# Fitting a minibinder to a DUF1707 protein, one side chain at a time

The starting design was a 90-residue minibinder that laid its third and fourth helices against a helical surface of its target, a DUF1707 domain-containing protein from Actinomycetes. All structures and effects described here came from computation, not from experiment.

Target sequence: MDPRDLRVSDAEREHVASLLNKALARGLIDVDGFADRLGAAMGAKTRGELNAVIIDLPGVVVRIDPNGRGG

Starting binder: PSADEALRIAKEILKHEEPSQRELITALRLLIGLADRHMEKNPGEPRGIYQAARVVLRRVERGKRASFKRAKIVLEFFQNVLARIVAAAD

This is the structural model for those sequences.
Amino acid sequence: MDPRDLRVSDAEREHVASLLNKALARGLIDVDGFADRLGAAMGAKTRGELNAVIIDLPGVVVRIDPNGRGG
Amino acid sequence: PSADEALRIAKEILKHEEPSQRELITALRLLIGLADRHMEKNPGEPRGIYQAARVVLRRVERGKRASFKRAKIVLEFFQNVLARIVAAAD
Repeated sequence: MDPRDLRVSDAEREHVASLLNKALARGLIDVDGFADRLGAAMGAKTRGELNAVIIDLPGVVVRIDPNGRGG
Repeated sequence: PSADEALRIAKEILKHEEPSQRELITALRLLIGLADRHMEKNPGEPRGIYQAARVVLRRVERGKRASFKRAKIVLEFFQNVLARIVAAAD
């Protein structure tokens, strides 16, 4: 059985929050951008929704799952 | 107030859909104080969310109601981060 579907885990949300923390600390986004993206990340239920939070984030890895790669 | 009491008070305030200015100030100040103690031992962690909490506290203190929604979002994540840190510290 595949208990994993495309839903977001707590670990994935925490990873995105860590990226947002780093971007804020580096001055790449302001507090308003941080709060808006954090709110979106906390409410995200799918990986696609979570990726949308970070896809345009300056100065950090812009892709979590680049193009069907293998391990 | 103890770490557990600060976290409990902040969590109670977060149950409100629209916390008041006074509630937001209370919760933010409690958690910033808790974070100050932990950052003395662990510099750099959790720096981003800590910076955000200080900024939104100042905005809420000034009475900018437009900032209250964002302040609640920041407070909620801040409480979650600190709760995990406290639980890990034993």

On the binder's third helix, Ile49 and Ala52 rested against the target's Phe34, and Ile49 also made a backbone hydrogen bond to target Asn21. Farther along, Val55 met target Val31, and Arg59 formed a salt bridge with target Asp32.

On the fourth helix, Arg70 lay across the target's Asp32 and Ala35, pairing its charge with Asp32 and Asp36. Ile73 covered target Leu38 and Gly39, Phe77 sat against target Ala17 and Leu38, and Arg84 leaned on target Glu14 in a salt bridge. The site was thus a hydrophobic patch flanked by acidic residues.

Each mutant was made from the best design so far, called the parent, and compared with it.

## The edges near target Glu14 and Ala25

Arginine in place of Asn80, on the binder's fourth helix, was expected to improve binding. The asparagine had only grazed the target's Met42, whereas the longer, positively charged arginine reached target Glu14 and formed a salt bridge. That pairing probably explained the gain, and this mutant became the parent.

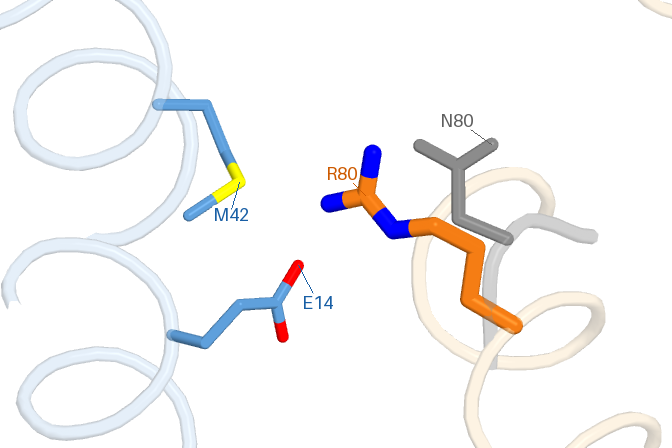
Arginine (orange) in place of Asn80 (gray), with the target's Glu14 and Met42 in blue. Throughout, dashed lines are the polar contacts of just the one model drawn; some don't hold up in repeat predictions, and the text doesn't count them.

With alanine in place of Arg47, on the third helix, the binder was predicted to hold the target about equally well. Either residue merely brushed target Ala25, so the long side chain seemed to contribute little. The parent kept Arg47.

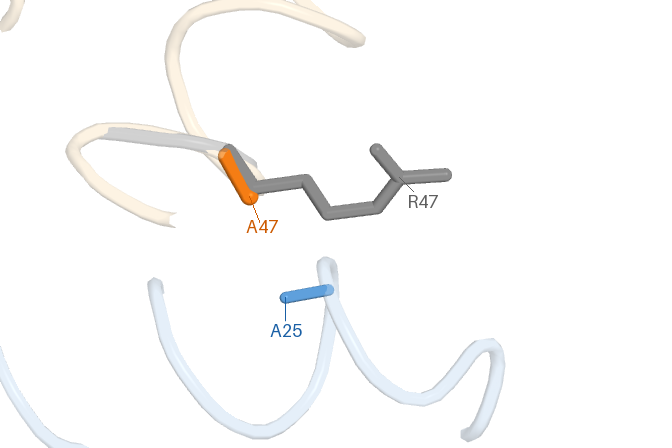
Alanine in place of Arg47, beside target Ala25.

Glutamate in place of Arg47 roughly matched the parent in computed binding. It exchanged the faint touch on target Ala25 for a hydrogen bond to target Asn21. A hydrogen bond at an interface's edge competes with water, which may be why this one brought no clear benefit. The edit was not kept.

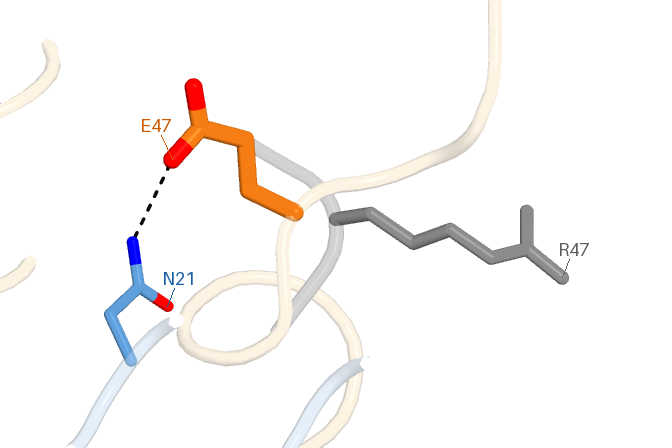
Glutamate in place of Arg47, beside target Asn21.

## The third helix against target Val31 and Phe34

Alanine in place of Val56 was expected to weaken binding greatly. The valine had made only light contact with target Val31, but alanine made no lasting contact at all, and binder Ala52 lost the packing against Val31 that it had in the parent. Val56 may therefore have supported the fit of its neighbours, and it stayed.

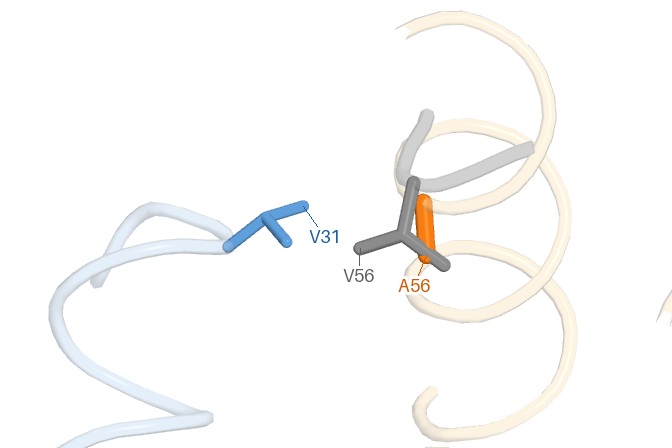
Alanine in place of Val56, near target Val31.

When glutamate was put in place of Ala52, the binder was predicted to bind far worse. The alanine's methyl group had nestled against the target's Val31 and Phe34, while the mutant could not be placed on the target reliably. A larger, charged side chain was probably both too bulky and too costly to bury there. The edit was dropped.

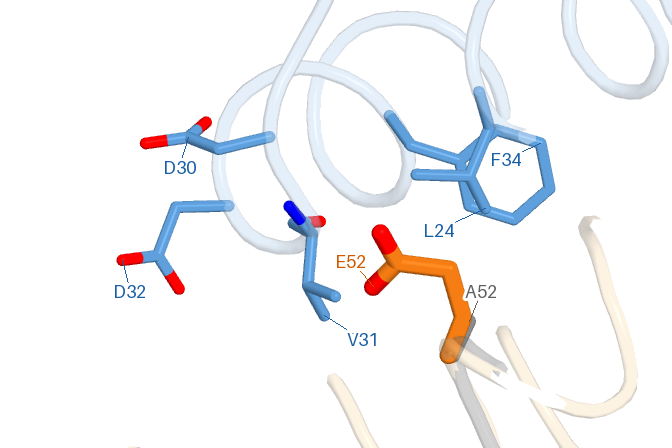
Glutamate in place of Ala52, laid onto the parent's pose among target Leu24, Asp30, Val31, Asp32 and Phe34.

## The target's stretch from Val31 to Gly39

Lysine in place of Arg70, on the fourth helix, stood about level with the parent in modelled binding. Lysine preserved the salt bridges to target Asp32 and Asp36 and the contact with Ala35, giving up only the packing against Asp32. Positive charge on a long, flexible arm seemed to be enough, and the parent was unchanged.

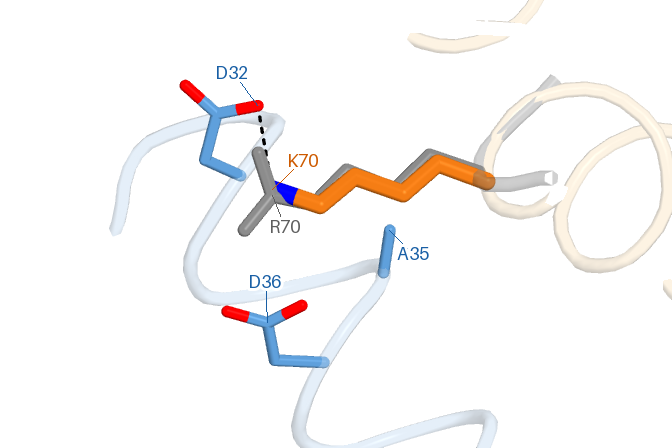
Lysine in place of Arg70, with target Asp32, Ala35 and Asp36.

Valine in place of Ala52 was expected to weaken binding sharply. Alanine's fit against target Val31 and Phe34 gave way to an uncertain binding arrangement. Since valine is uncharged and hydrophobic, the likely trouble was size, with even a small branch too much for the space. Ala52 remained.

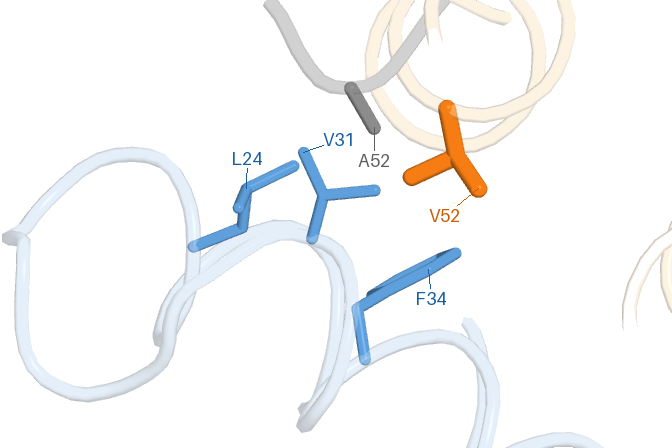
Valine in place of Ala52, with target Leu24, Val31 and Phe34.

With valine in place of Ile73, predicted binding was about as good as before. Valine is one carbon smaller, yet it still covered the target's Leu38 and Gly39 from the fourth helix. The extra carbon appeared dispensable, but removing it offered no advantage, so Ile73 stayed.

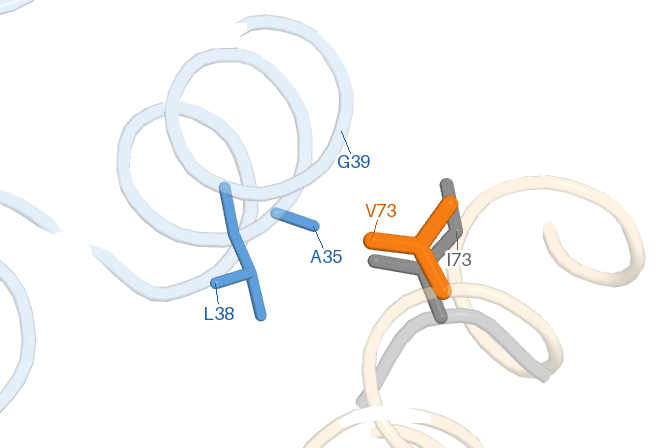
Valine in place of Ile73, with target Ala35, Leu38 and Gly39.

## The third helix beside target Asn21

Valine in place of Ile49 far outperformed the parent in computed binding. It retained the backbone hydrogen bond to target Asn21 and the contact with target Phe34, but no longer pressed against Asn21. Nearby, binder Glu45 gained a backbone hydrogen bond to Asn21, and binder Arg47 settled onto target Ala25.

The smaller side chain plausibly let this end of the helix seat more closely, so that the benefit appeared at neighbouring residues. This mutant, carrying Val49 and Arg80, became the parent.

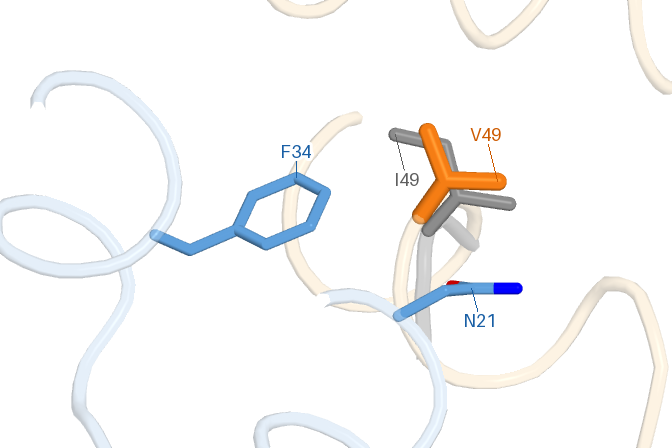
Valine in place of Ile49, with target Asn21 and Phe34.

## The fourth helix and the acidic flanks

Lysine in place of Arg70, now alongside Val49, was expected to leave binding essentially as it was. It again lost arginine's packing on target Asp32 while holding the salt bridges to Asp32 and Asp36 and the contact with Ala35. Arg70 was retained.

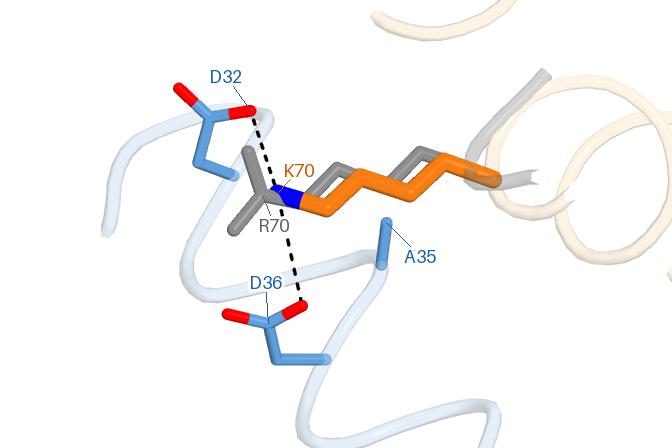
Lysine in place of Arg70, facing target Asp32, Ala35 and Asp36.

With tyrosine in place of Arg70, the binder was predicted to bind much worse. The ring lay against the target's Asp32, Ala35 and Asp36, and the tyrosine hydrogen-bonded to Asp36. However, the salt bridges were gone, and binder Val74 lost its contact with target Phe34. A neutral ring apparently could not replace a positive charge beside these aspartates, and the edit was discarded.

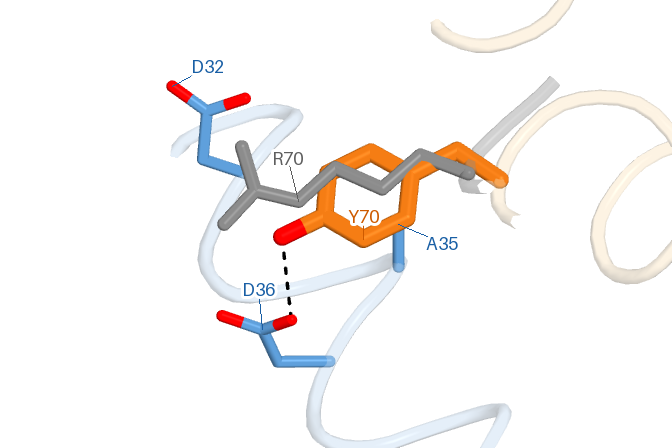
Tyrosine in place of Arg70, facing target Asp32, Ala35 and Asp36.

Leucine in place of Arg84 fell short of the parent in modelled binding. The salt bridge to target Glu14 disappeared, and leucine found no stable partner. On the binder's third helix, Glu45 also lost its hydrogen bond to target Asn21, and Arg47 its packing on target Ala25. The charge pair may have helped steady the wider interface, and Arg84 stayed.

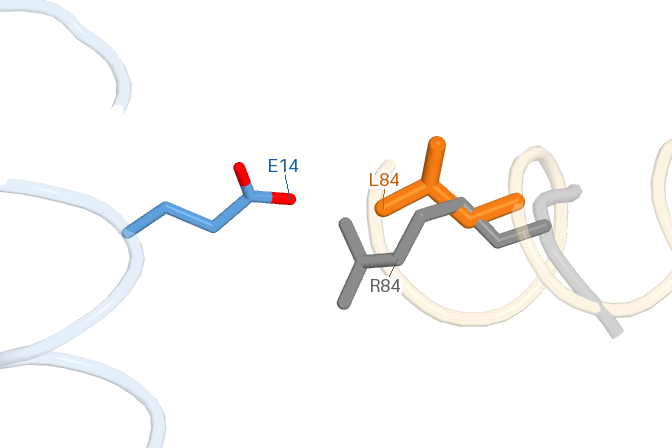
Leucine in place of Arg84, near target Glu14.

## Around target Asn21 and Glu14

Leucine in place of Pro46, near the start of the third helix, was expected to improve binding. Proline had only skimmed target Asn21, and leucine made no consistent contact with the target. Binder Gly48 even lost a backbone hydrogen bond to Asn21, and Val49 its packing against target Phe34.

These contacts did not explain the gain, although replacing proline frees the backbone and might have changed how the helix began. Leu46 joined Val49 and Arg80 in the new parent.

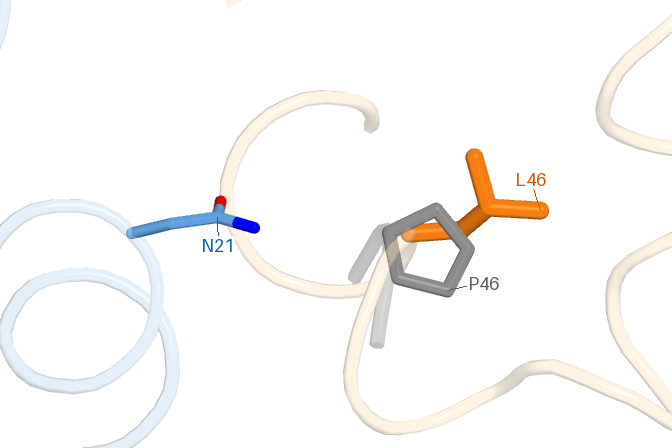
Leucine in place of Pro46, near target Asn21.

When phenylalanine was put in place of Arg80, predicted binding became worse. The ring rested on target Glu14 but could not form arginine's salt bridge. Together with the earlier asparagine, this suggested that the position rewarded a complementary charge more than contact alone. Arg80 was kept.

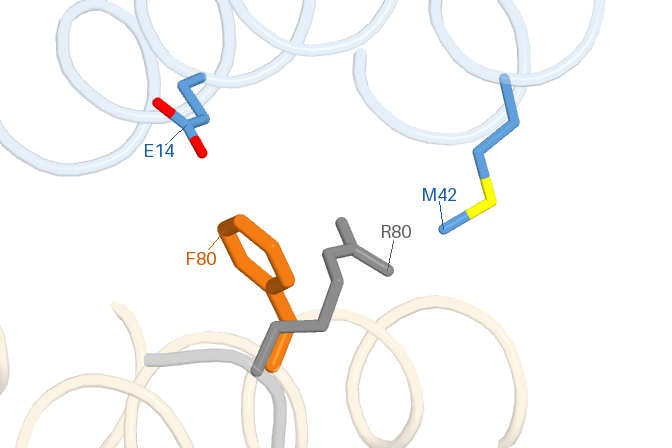
Phenylalanine in place of Arg80, with target Glu14 and Met42.

## Target Phe34 and its surroundings

Lysine in place of Arg70 was about even with the Leu46 parent in computed binding. As before, it paired with target Asp32 and Asp36 and touched Ala35, without arginine's packing on Asp32. Edits elsewhere had evidently not altered this tolerance, and the parent kept arginine.

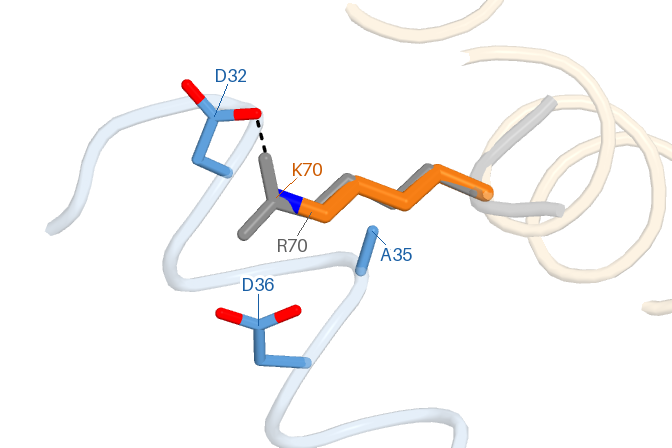
Lysine in place of Arg70, next to target Asp32, Ala35 and Asp36.

Leucine in place of Gly48, on the third helix, was expected to weaken binding severely. Glycine had sat just within reach of the target's Asn21, Leu24 and Ala25, and with leucine no dependable model of the complex emerged. Glycine's faint contacts probably reflected a close approach that left no room for a large side chain. The edit was rejected.

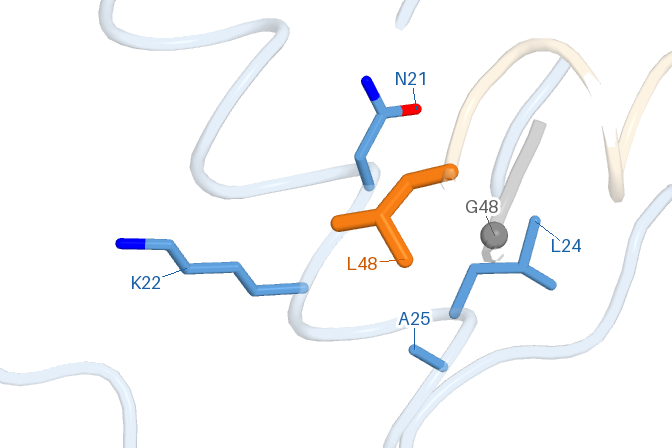
Leucine in place of Gly48, with target Asn21, Lys22, Leu24 and Ala25.

With serine in place of Val74, on the fourth helix, the binder was predicted to bind far more weakly. Valine had lain against target Phe34, whereas the serine mutant's position on the target was uncertain. A small polar group probably made a poor partner for the aromatic ring, and it might also have loosened the binder's own packing. Val74 stayed.

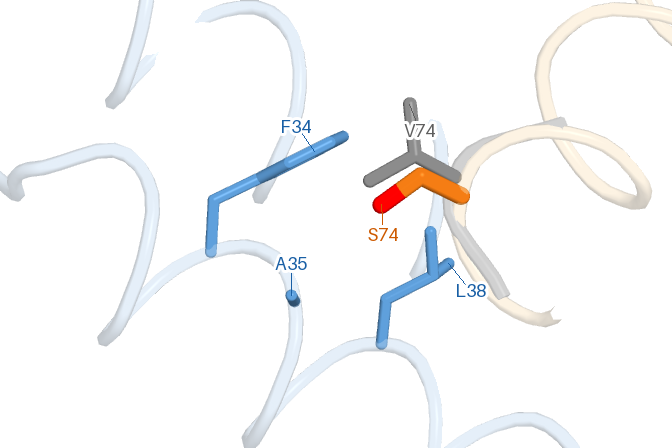
Serine in place of Val74, laid onto the parent's pose beside target Phe34, Ala35 and Leu38.

Isoleucine in place of Ala52 trailed far behind the parent in modelled binding. Where alanine had fitted against target Val31 and Phe34, the mutant had no well-defined way to dock. Glutamate, valine and isoleucine are all larger than alanine, making crowding the simplest shared explanation. Ala52 was retained.

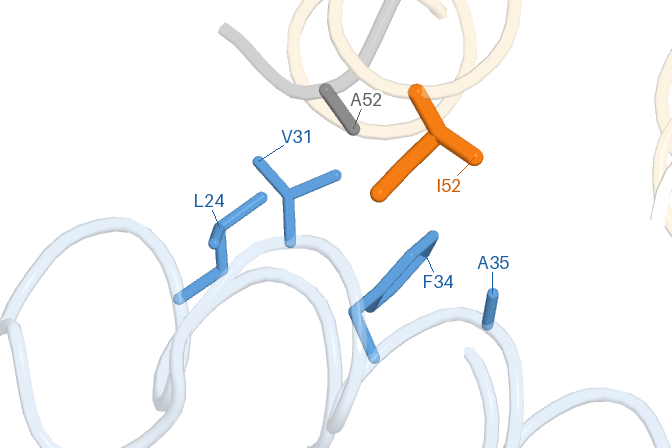
Isoleucine in place of Ala52, with target Leu24, Val31, Phe34 and Ala35.

Tyrosine in place of Phe77, on the fourth helix, was expected to leave binding about the same. Either ring spread across the target's Glu14, Ala17, Asn21, Phe34 and Leu38. The added hydroxyl gained no hydrogen bond to the target, so the ring itself seemed to do the work. The parent kept Phe77.

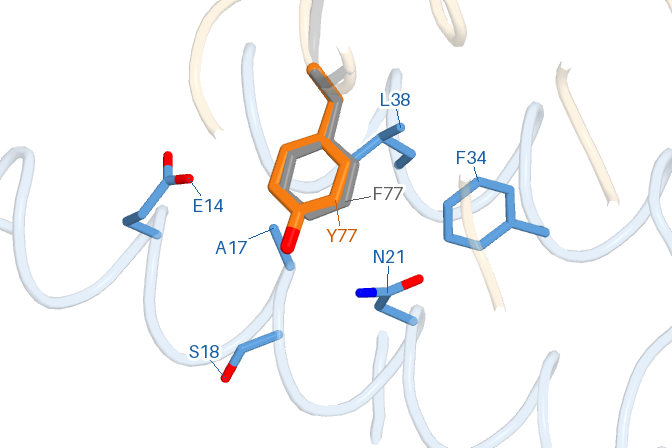
Tyrosine in place of Phe77, with target Glu14, Ala17, Ser18, Asn21, Phe34 and Leu38.

## The whole interface

The best design carried leucine in place of Pro46, valine in place of Ile49 and arginine in place of Asn80. Its predicted binding was far better than that of the starting design.

Final binder: PSADEALRIAKEILKHEEPSQRELITALRLLIGLADRHMEKNPGELRGVYQAARVVLRRVERGKRASFKRAKIVLEFFQRVLARIVAAAD

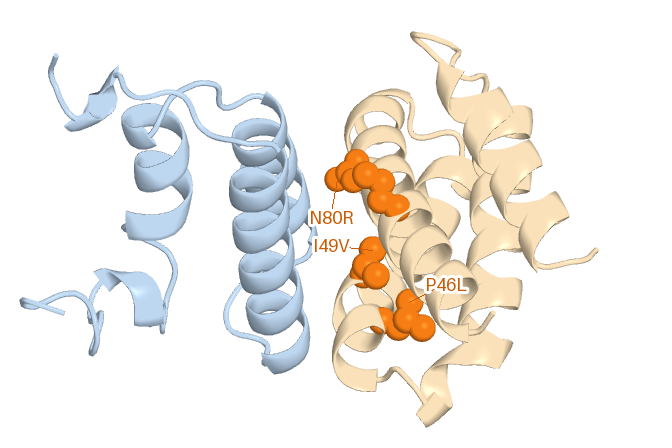
The final complex, with the target pale blue, the binder pale orange, and the changed side chains Leu46, Val49 and Arg80 as orange spheres.

The predictions favored a closely fitted hydrophobic centre over the target's Val31, Phe34 and Leu38. On the binder, that meant alanine at 52, valines at 56 and 74, isoleucine or valine at 73, and phenylalanine or tyrosine at 77. Near target Asn21, they preferred glycine at 48, valine at 49 and, for less obvious reasons, leucine at 46. Position 47 accepted small, acidic and basic side chains alike.

Around that centre, they favored positive charges facing the target's acids: arginine or lysine at 70 for Asp32 and Asp36, and arginines at 80 and 84 for Glu14. Binder Val55 and Arg59 kept their contacts with target Val31 and Asp32, but neither was varied. The changes to avoid, by these predictions, were adding bulk at 48 or 52, trading the valines at 56 and 74 for smaller residues, and putting neutral side chains at 70, 80 or 84.